User: The target is a bacterial STAS domain-containing protein: MNTPSARLLVLAGEKFSCIKIVGRANFVSSLDFKTLVNELRRRGQDYLVLDLSECALMDSTFLGVLAGLGLKNSAAQKDPCDGGIELLNPNTRISELLENLGVLHLFKVTEGPLKPPPGAESLTPAPLNHSKEEVTRACLEAHRALMDINPANVSKFKDVAQFLAENLKSRKPGE
The starting minibinder is: SLRRRLEEIVREAAREEGIPPEEVEDLLREIERLDEGMAILTFIFFVVIGANSPEYLRRIMRVVRQ

Backbone model:
Amino acid sequence: MNTPSARLLVLAGEKFSCIKIVGRANFVSSLDFKTLVNELRRRGQDYLVLDLSECALMDSTFLGVLAGLGLKNSAAQKDPCDGGIELLNPNTRISELLENLGVLHLFKVTEGPLKPPPGAESLTPAPLNHSKEEVTRACLEAHRALMDINPANVSKFKDVAQFLAENLKSRKPGE
Amino acid sequence: SLRRRLEEIVREAAREEGIPPEEVEDLLREIERLDEGMAILTFIFFVVIGANSPEYLRRIMRVVRQ
Repeated sequence: MNTPSARLLVLAGEKFSCIKIVGRANFVSSLDFKTLVNELRRRGQDYLVLDLSECALMDSTFLGVLAGLGLKNSAAQKDPCDGGIELLNPNTRISELLENLGVLHLFKVTEGPLKPPPGAESLTPAPLNHSKEEVTRACLEAHRALMDINPANVSKFKDVAQFLAENLKSRKPGE
Repeated sequence: SLRRRLEEIVREAAREEGIPPEEVEDLLREIERLDEGMAILTFIFFVVIGANSPEYLRRIMRVVRQ
């Protein structure tokens, strides 16, 4: 067993979708998560409930992917909450991380039992094999998103972003 | 070895932040079979969020860049 990443359990409904995140959400699960959310949005699912009741931890890449997705939903004033992301039952550590990063305001935070979406269909996310270049690029974009959304994060992530950018350049053969 | 040095930094950061040693040992066990590059990313992302201090990140970066 060599899977350091959280499990994603999906209920896709007609009015909204629910994703339950089980375990430690890290940079590996963040690529699968981003792909899943983009697919749900392509299917017209504009409102998302993330069930965090069994999510113990998020790393900086997962937080950056989540923040980037949250920013897209808050960009337009015309549809205030219909296309939002709801965080259901985050533990205190996750809430504090999002607050300290200045991105908690992008989400609706709720507590209580999960109310399953009407007409929900269980989805099994396709297993994805990500190249090291794809992983590095996704990690870089996630940290840049945290810095772009909140400039106070620049000092926190600048060195990480530089390392990732340098790593990405050394992996590109043929110039 | 590089991985051992990084594990020491992660353990120290976790102790300072009050993260239970069992959680750190579980993490280290889960990433044992990852290649070096992916393990390094795991350590970096754990420390940058967990420690709330750029000191541990700088220590990791110094070790990695040797």
All structures and binding changes here are computed, not measured.

I'm deciding whether to order the binder's L41->I variant. Does it bind better or worse than the start?

Advisor: Far worse, by prediction. L41 rests against target F27, and with isoleucine the complex has no reliable modelled arrangement, so contacts cannot show why. The start remains the running best.

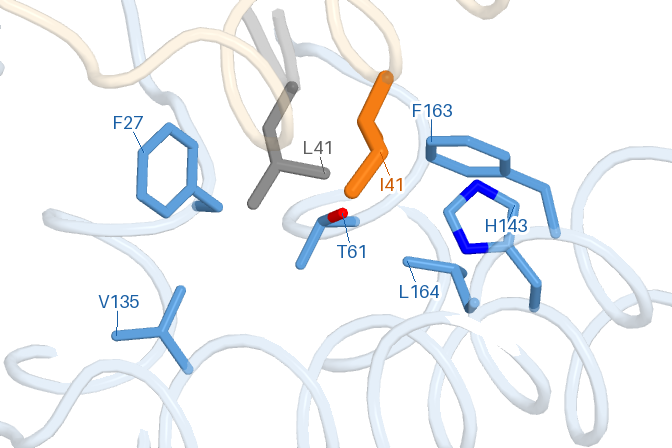
L41->I, with the old side chain gray, the new one orange and target residues, including F27, blue. These views use one predicted model apiece and draw its polar contacts as dashes; the description keeps to bonds found in a majority of the models.

User: Does V48->A damage the interface?

Advisor: No, it likely benefits binding. Valine touches target K156 and F157, while alanine keeps only F157. Binder I49 loses F157, but the binder's F45 backbone gains hydrogen bonds with target S60, suggesting that a smaller side chain lets the helix settle closer. This design becomes the running best.

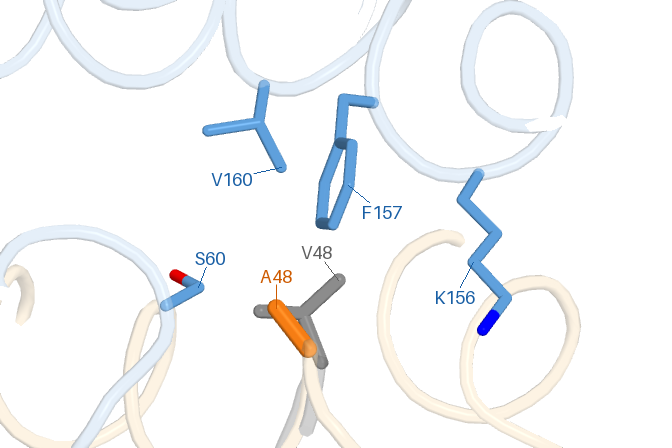
V48->A with target S60, K156 and F157.

User: Evaluate the effect of F45->P with S53->F on affinity.

Advisor: Predicted affinity falls sharply. F45, in binder helix 3, fills a pocket including target F27, T61, C139 and H143. Proline touches only target D59 and loses the S60 hydrogen bonds. The binder shifts, and its F53 meets target K156 and F157. Proline may distort the helix, though neither replacement is isolated.

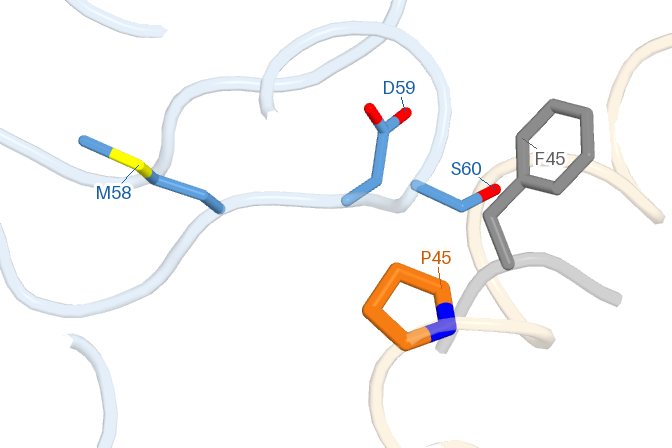
F45->P with target M58, D59 and S60, the old binder overlaid on the new pose.

User: Would G37->E with L57->F bind better or worse than the running best?

Advisor: Better; predicted binding improves greatly. G37 has no steady partner, whereas glutamate forms salt bridges with target K132 and R171. In binder helix 4, F57 extends leucine's contact with target V160 to D159 and F163. Binder R65 loses its bridge to target E166. Charge pairing and broader packing may both help, and both replacements join A48 in the running best.

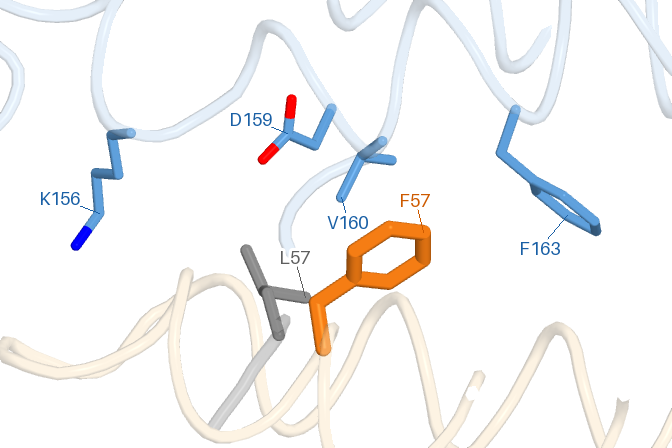
Binder L57->F with target D159, V160 and F163.

User: Can you tell me whether F45->Q harms the interface?

Advisor: Yes, binding likely suffers. Glutamine stays in the pocket and hydrogen-bonds to target T61, but loses target L164 and the backbone-to-backbone bond with S60. A polar bond apparently cannot make up for the buried ring.

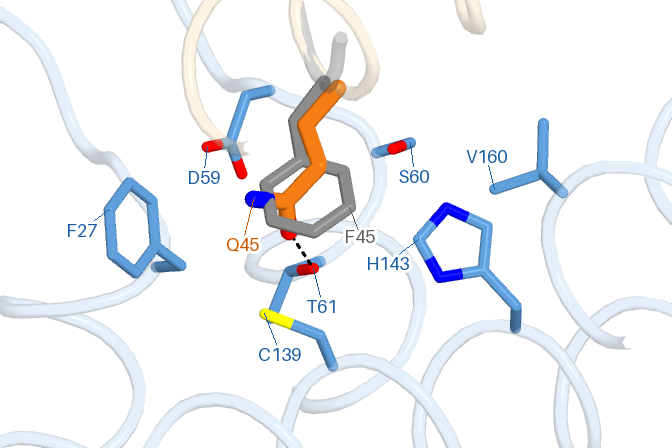
F45->Q with target S60, T61 and H143.

User: How does M38->Y affect affinity?

Advisor: No discernible effect is predicted. Tyrosine keeps methionine's contact with target F27 and adds K132 and V135, to no apparent benefit. The running best keeps M38.

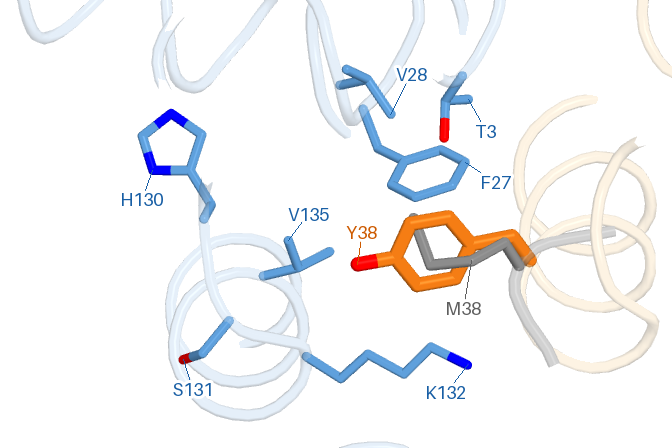
M38->Y with target F27, K132 and V135.

User: I'm considering D26->E with L41->I. Is that design better or worse?

Advisor: Worse; predicted binding drops. D26, in binder helix 2, only grazes target R24, while the longer glutamate forms a salt bridge with it. I41 touches target F27 as leucine does, so these contacts leave the drop unexplained.

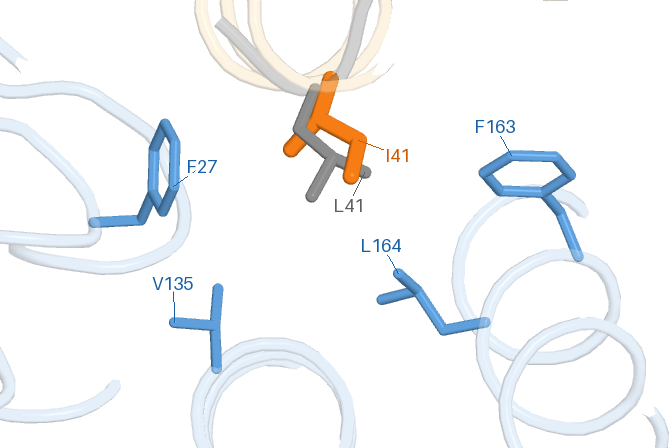
L41->I with target F27 and V135.

User: Does L41->I alone damage the running best's interface?

Advisor: Yes, binding is expected to suffer badly. Contact with target F27 persists, but isoleucine branches near the backbone and may fit this helical site poorly. The milder loss in the previous design suggests that D26->E partly compensates there.

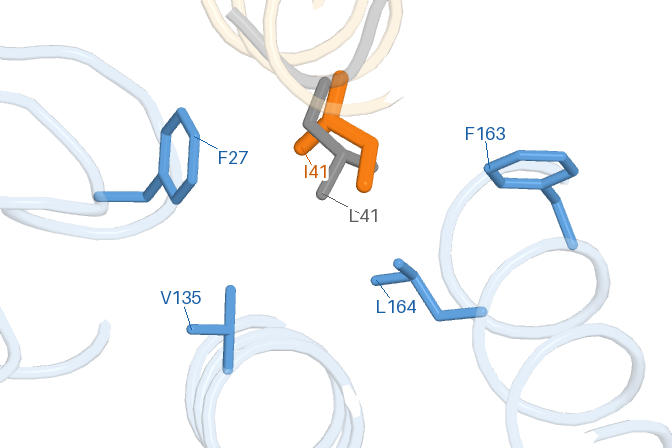
L41->I with target F27, F163 and L164.

User: Evaluate F45->Y for affinity.

Advisor: Computed affinity decreases steeply. Tyrosine retains most of phenylalanine's contacts but loses target T61 and the backbone-to-backbone bond with S60. The pocket seems to accommodate the added hydroxyl poorly.

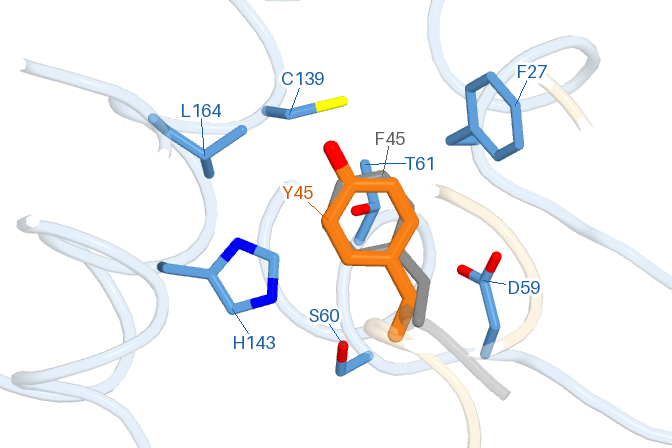
F45->Y with target S60, T61 and C139.

User: Would an I49->Y design bind better or worse?

Advisor: Much worse, according to the prediction. I49, in binder helix 3, lies against target L57, D59, S60 and L97, and tyrosine keeps only D59 and L97. Binder F45 also loses target T61, binder F46 loses target L57, and binder G50 loses its backbone hydrogen bond to target K156. The bulky ring probably displaces its neighbours.

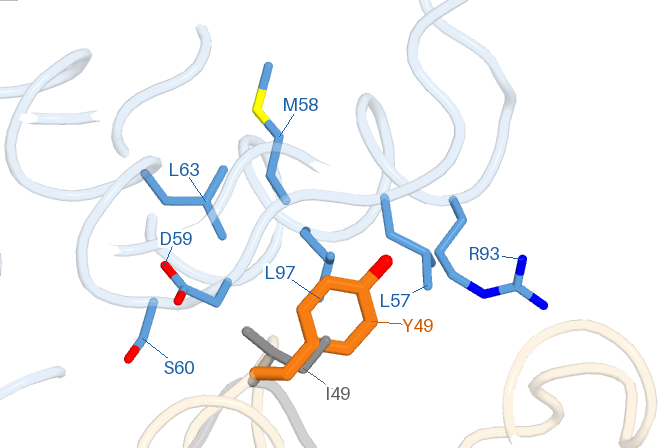
I49->Y with target L57, D59, S60 and L97.

User: Would S53->M hurt the interface?

Advisor: Yes, binding likely weakens. Serine, in binder helix 4, just brushes target K156, while methionine lies against K156, F157 and V160. However, binder F45 loses a backbone hydrogen bond to target S60, so the added bulk may disturb the seating of helix 3.

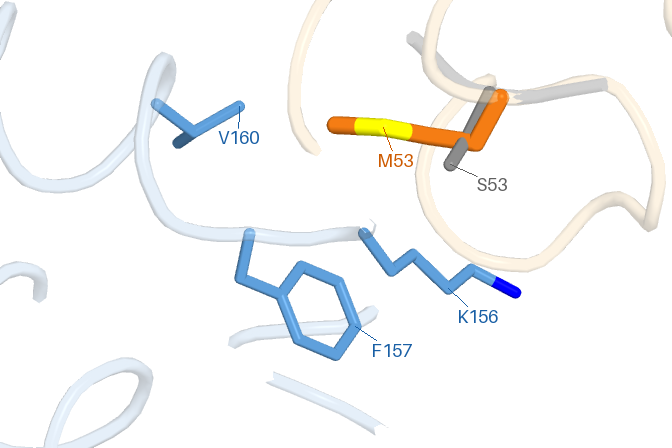
S53->M with target K156, F157 and V160.

User: What do F45->Q and I49->M together do to affinity?

Advisor: Predicted affinity decreases greatly. Q45 again gains a hydrogen bond to target T61 while losing L164 and the backbone pairing with S60. Binder M49 trades target L57 for L63. The loss exceeds that of F45->Q alone, suggesting methionine adds a cost here.

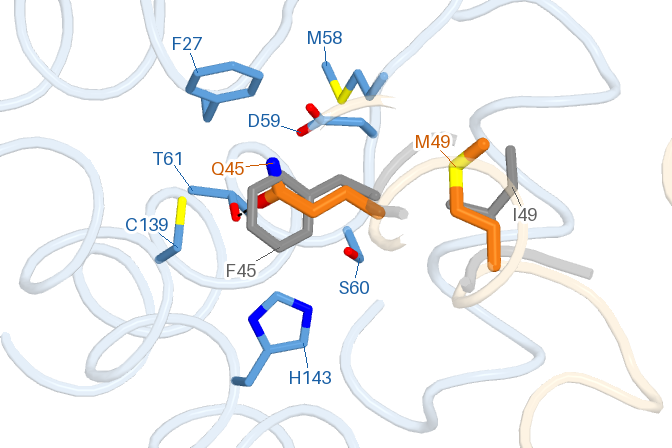
F45->Q and I49->M with target D59, S60 and T61.

User: If I order D35->Y with E37->H, should I expect better or worse binding?

Advisor: Expect far worse. Binder D35, in a loop, pairs with target K132, and binder E37 with target K132 and R171. With both acids replaced, the binder cannot be placed reliably. Lost charge pairing is a plausible cause, though this design cannot apportion it.

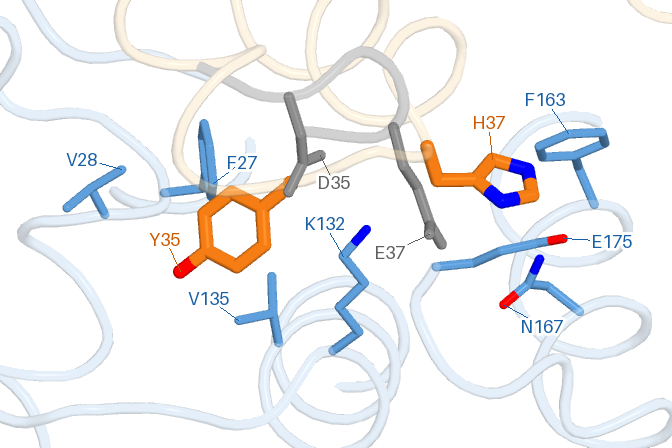
D35->Y and E37->H with target K132, V135 and N167.

User: Is E30->I harmful to the interface?

Advisor: Yes, binding likely drops. Isoleucine keeps this helix 2 position against target P4 but cannot form glutamate's salt bridge with target R24, which probably explains the loss. Binder F45 and I49 also lose target T61 and L57, respectively.

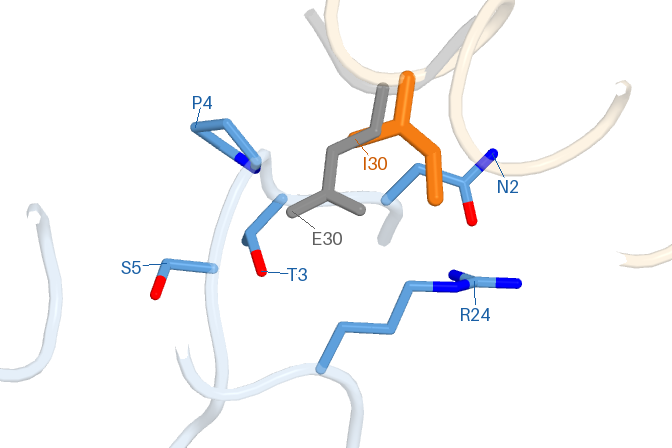
E30->I with target P4 and R24.

User: Assess the effect of D26->G with I49->Y on affinity.

Advisor: Modelled affinity falls a long way. Like aspartate, G26 hardly reaches target R24. Y49 retains only target L97, and its neighbours lose the same contacts as with I49->Y alone, so tyrosine may suffice to explain the result.

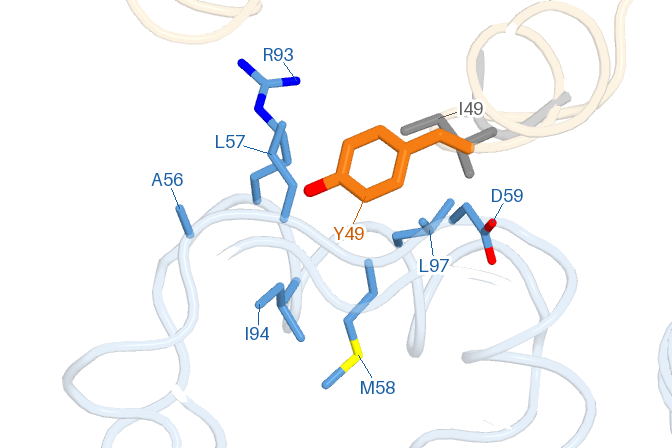
I49->Y with target L57, D59 and L97.

User: Is F45->I with R65->M better or worse than the running best?

Advisor: Worse; predicted binding drops heavily. Of phenylalanine's target partners, I45 keeps only H143, and the binder shifts. M65 gives up arginine's faint contact with target F163 and E166. An underfilled pocket seems the likelier cause, but the replacements are not separated.

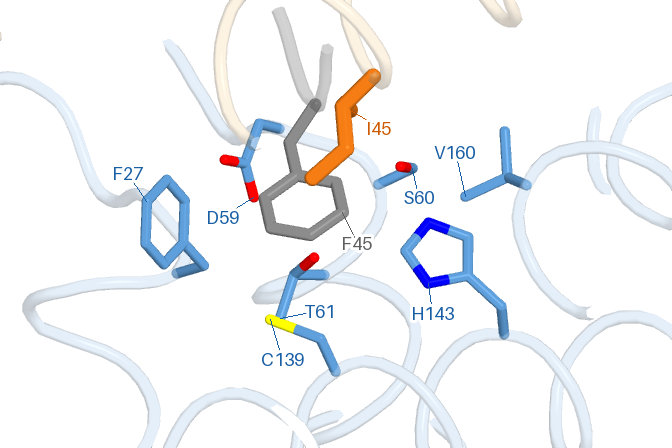
F45->I with target F27, C139 and H143.

User: Does E37->I damage the interface?

Advisor: Yes, binding likely suffers severely. Isoleucine cannot make glutamate's salt bridges with target K132 and R171, and no dependable complex emerges. Earlier designs dock with glycine here, so a bulky nonpolar group beside those charges may carry its own penalty.

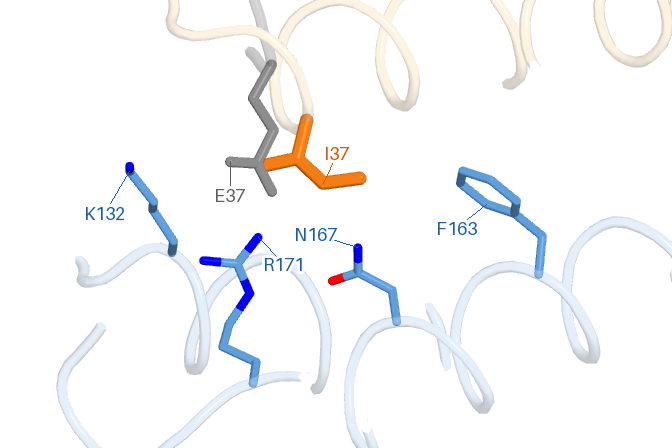
E37->I with target K132 and R171.

User: Which design is best overall?

Advisor: The one carrying V48->A, G37->E and L57->F, which has a confidently modelled interface and is predicted to bind far better than the start: SLRRRLEEIVREAAREEGIPPEEVEDLLREIERLDEEMAILTFIFFVAIGANSPEYFRRIMRVVRQ

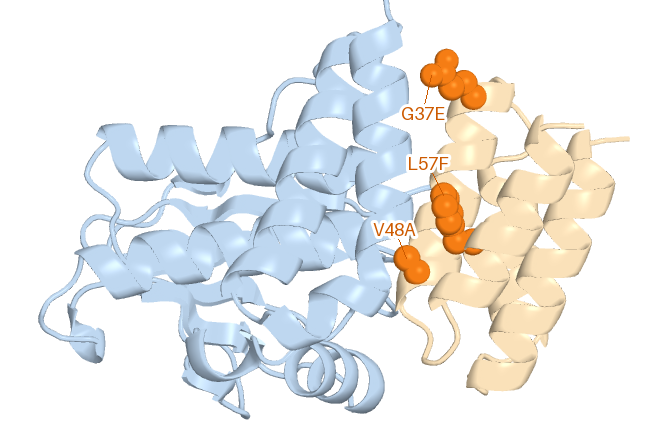
The final complex, with the target pale blue, the binder pale orange and changed side chains as orange spheres.

User: What does this target want from a binder?

Advisor: The predictions favor a closely fitted hydrophobic helix 3. Binder F45 fills the pocket around target T61, C139 and H143, with its backbone bonded to target S60. Binder L41 covers target F27, and binder I49 meets target L57 and L97. Small residues are preferred at binder positions 48 and 53, while 38 accepts methionine or tyrosine.

Around that core, they favor acids facing the target's basic residues: binder E30 at R24, and binder D35 and E37 near K132, with E37 also reaching R171. An aromatic at binder position 57 appears to suit target V160 and F163, although neither its contribution nor that of D35 is isolated.

They argue against glutamine, tyrosine and probably proline or isoleucine at binder position 45, isoleucine at 41, tyrosine at 49, methionine at 53, and isoleucine in place of E30 or E37. Extra contacts are best avoided when they loosen the hold of F45 on its pocket.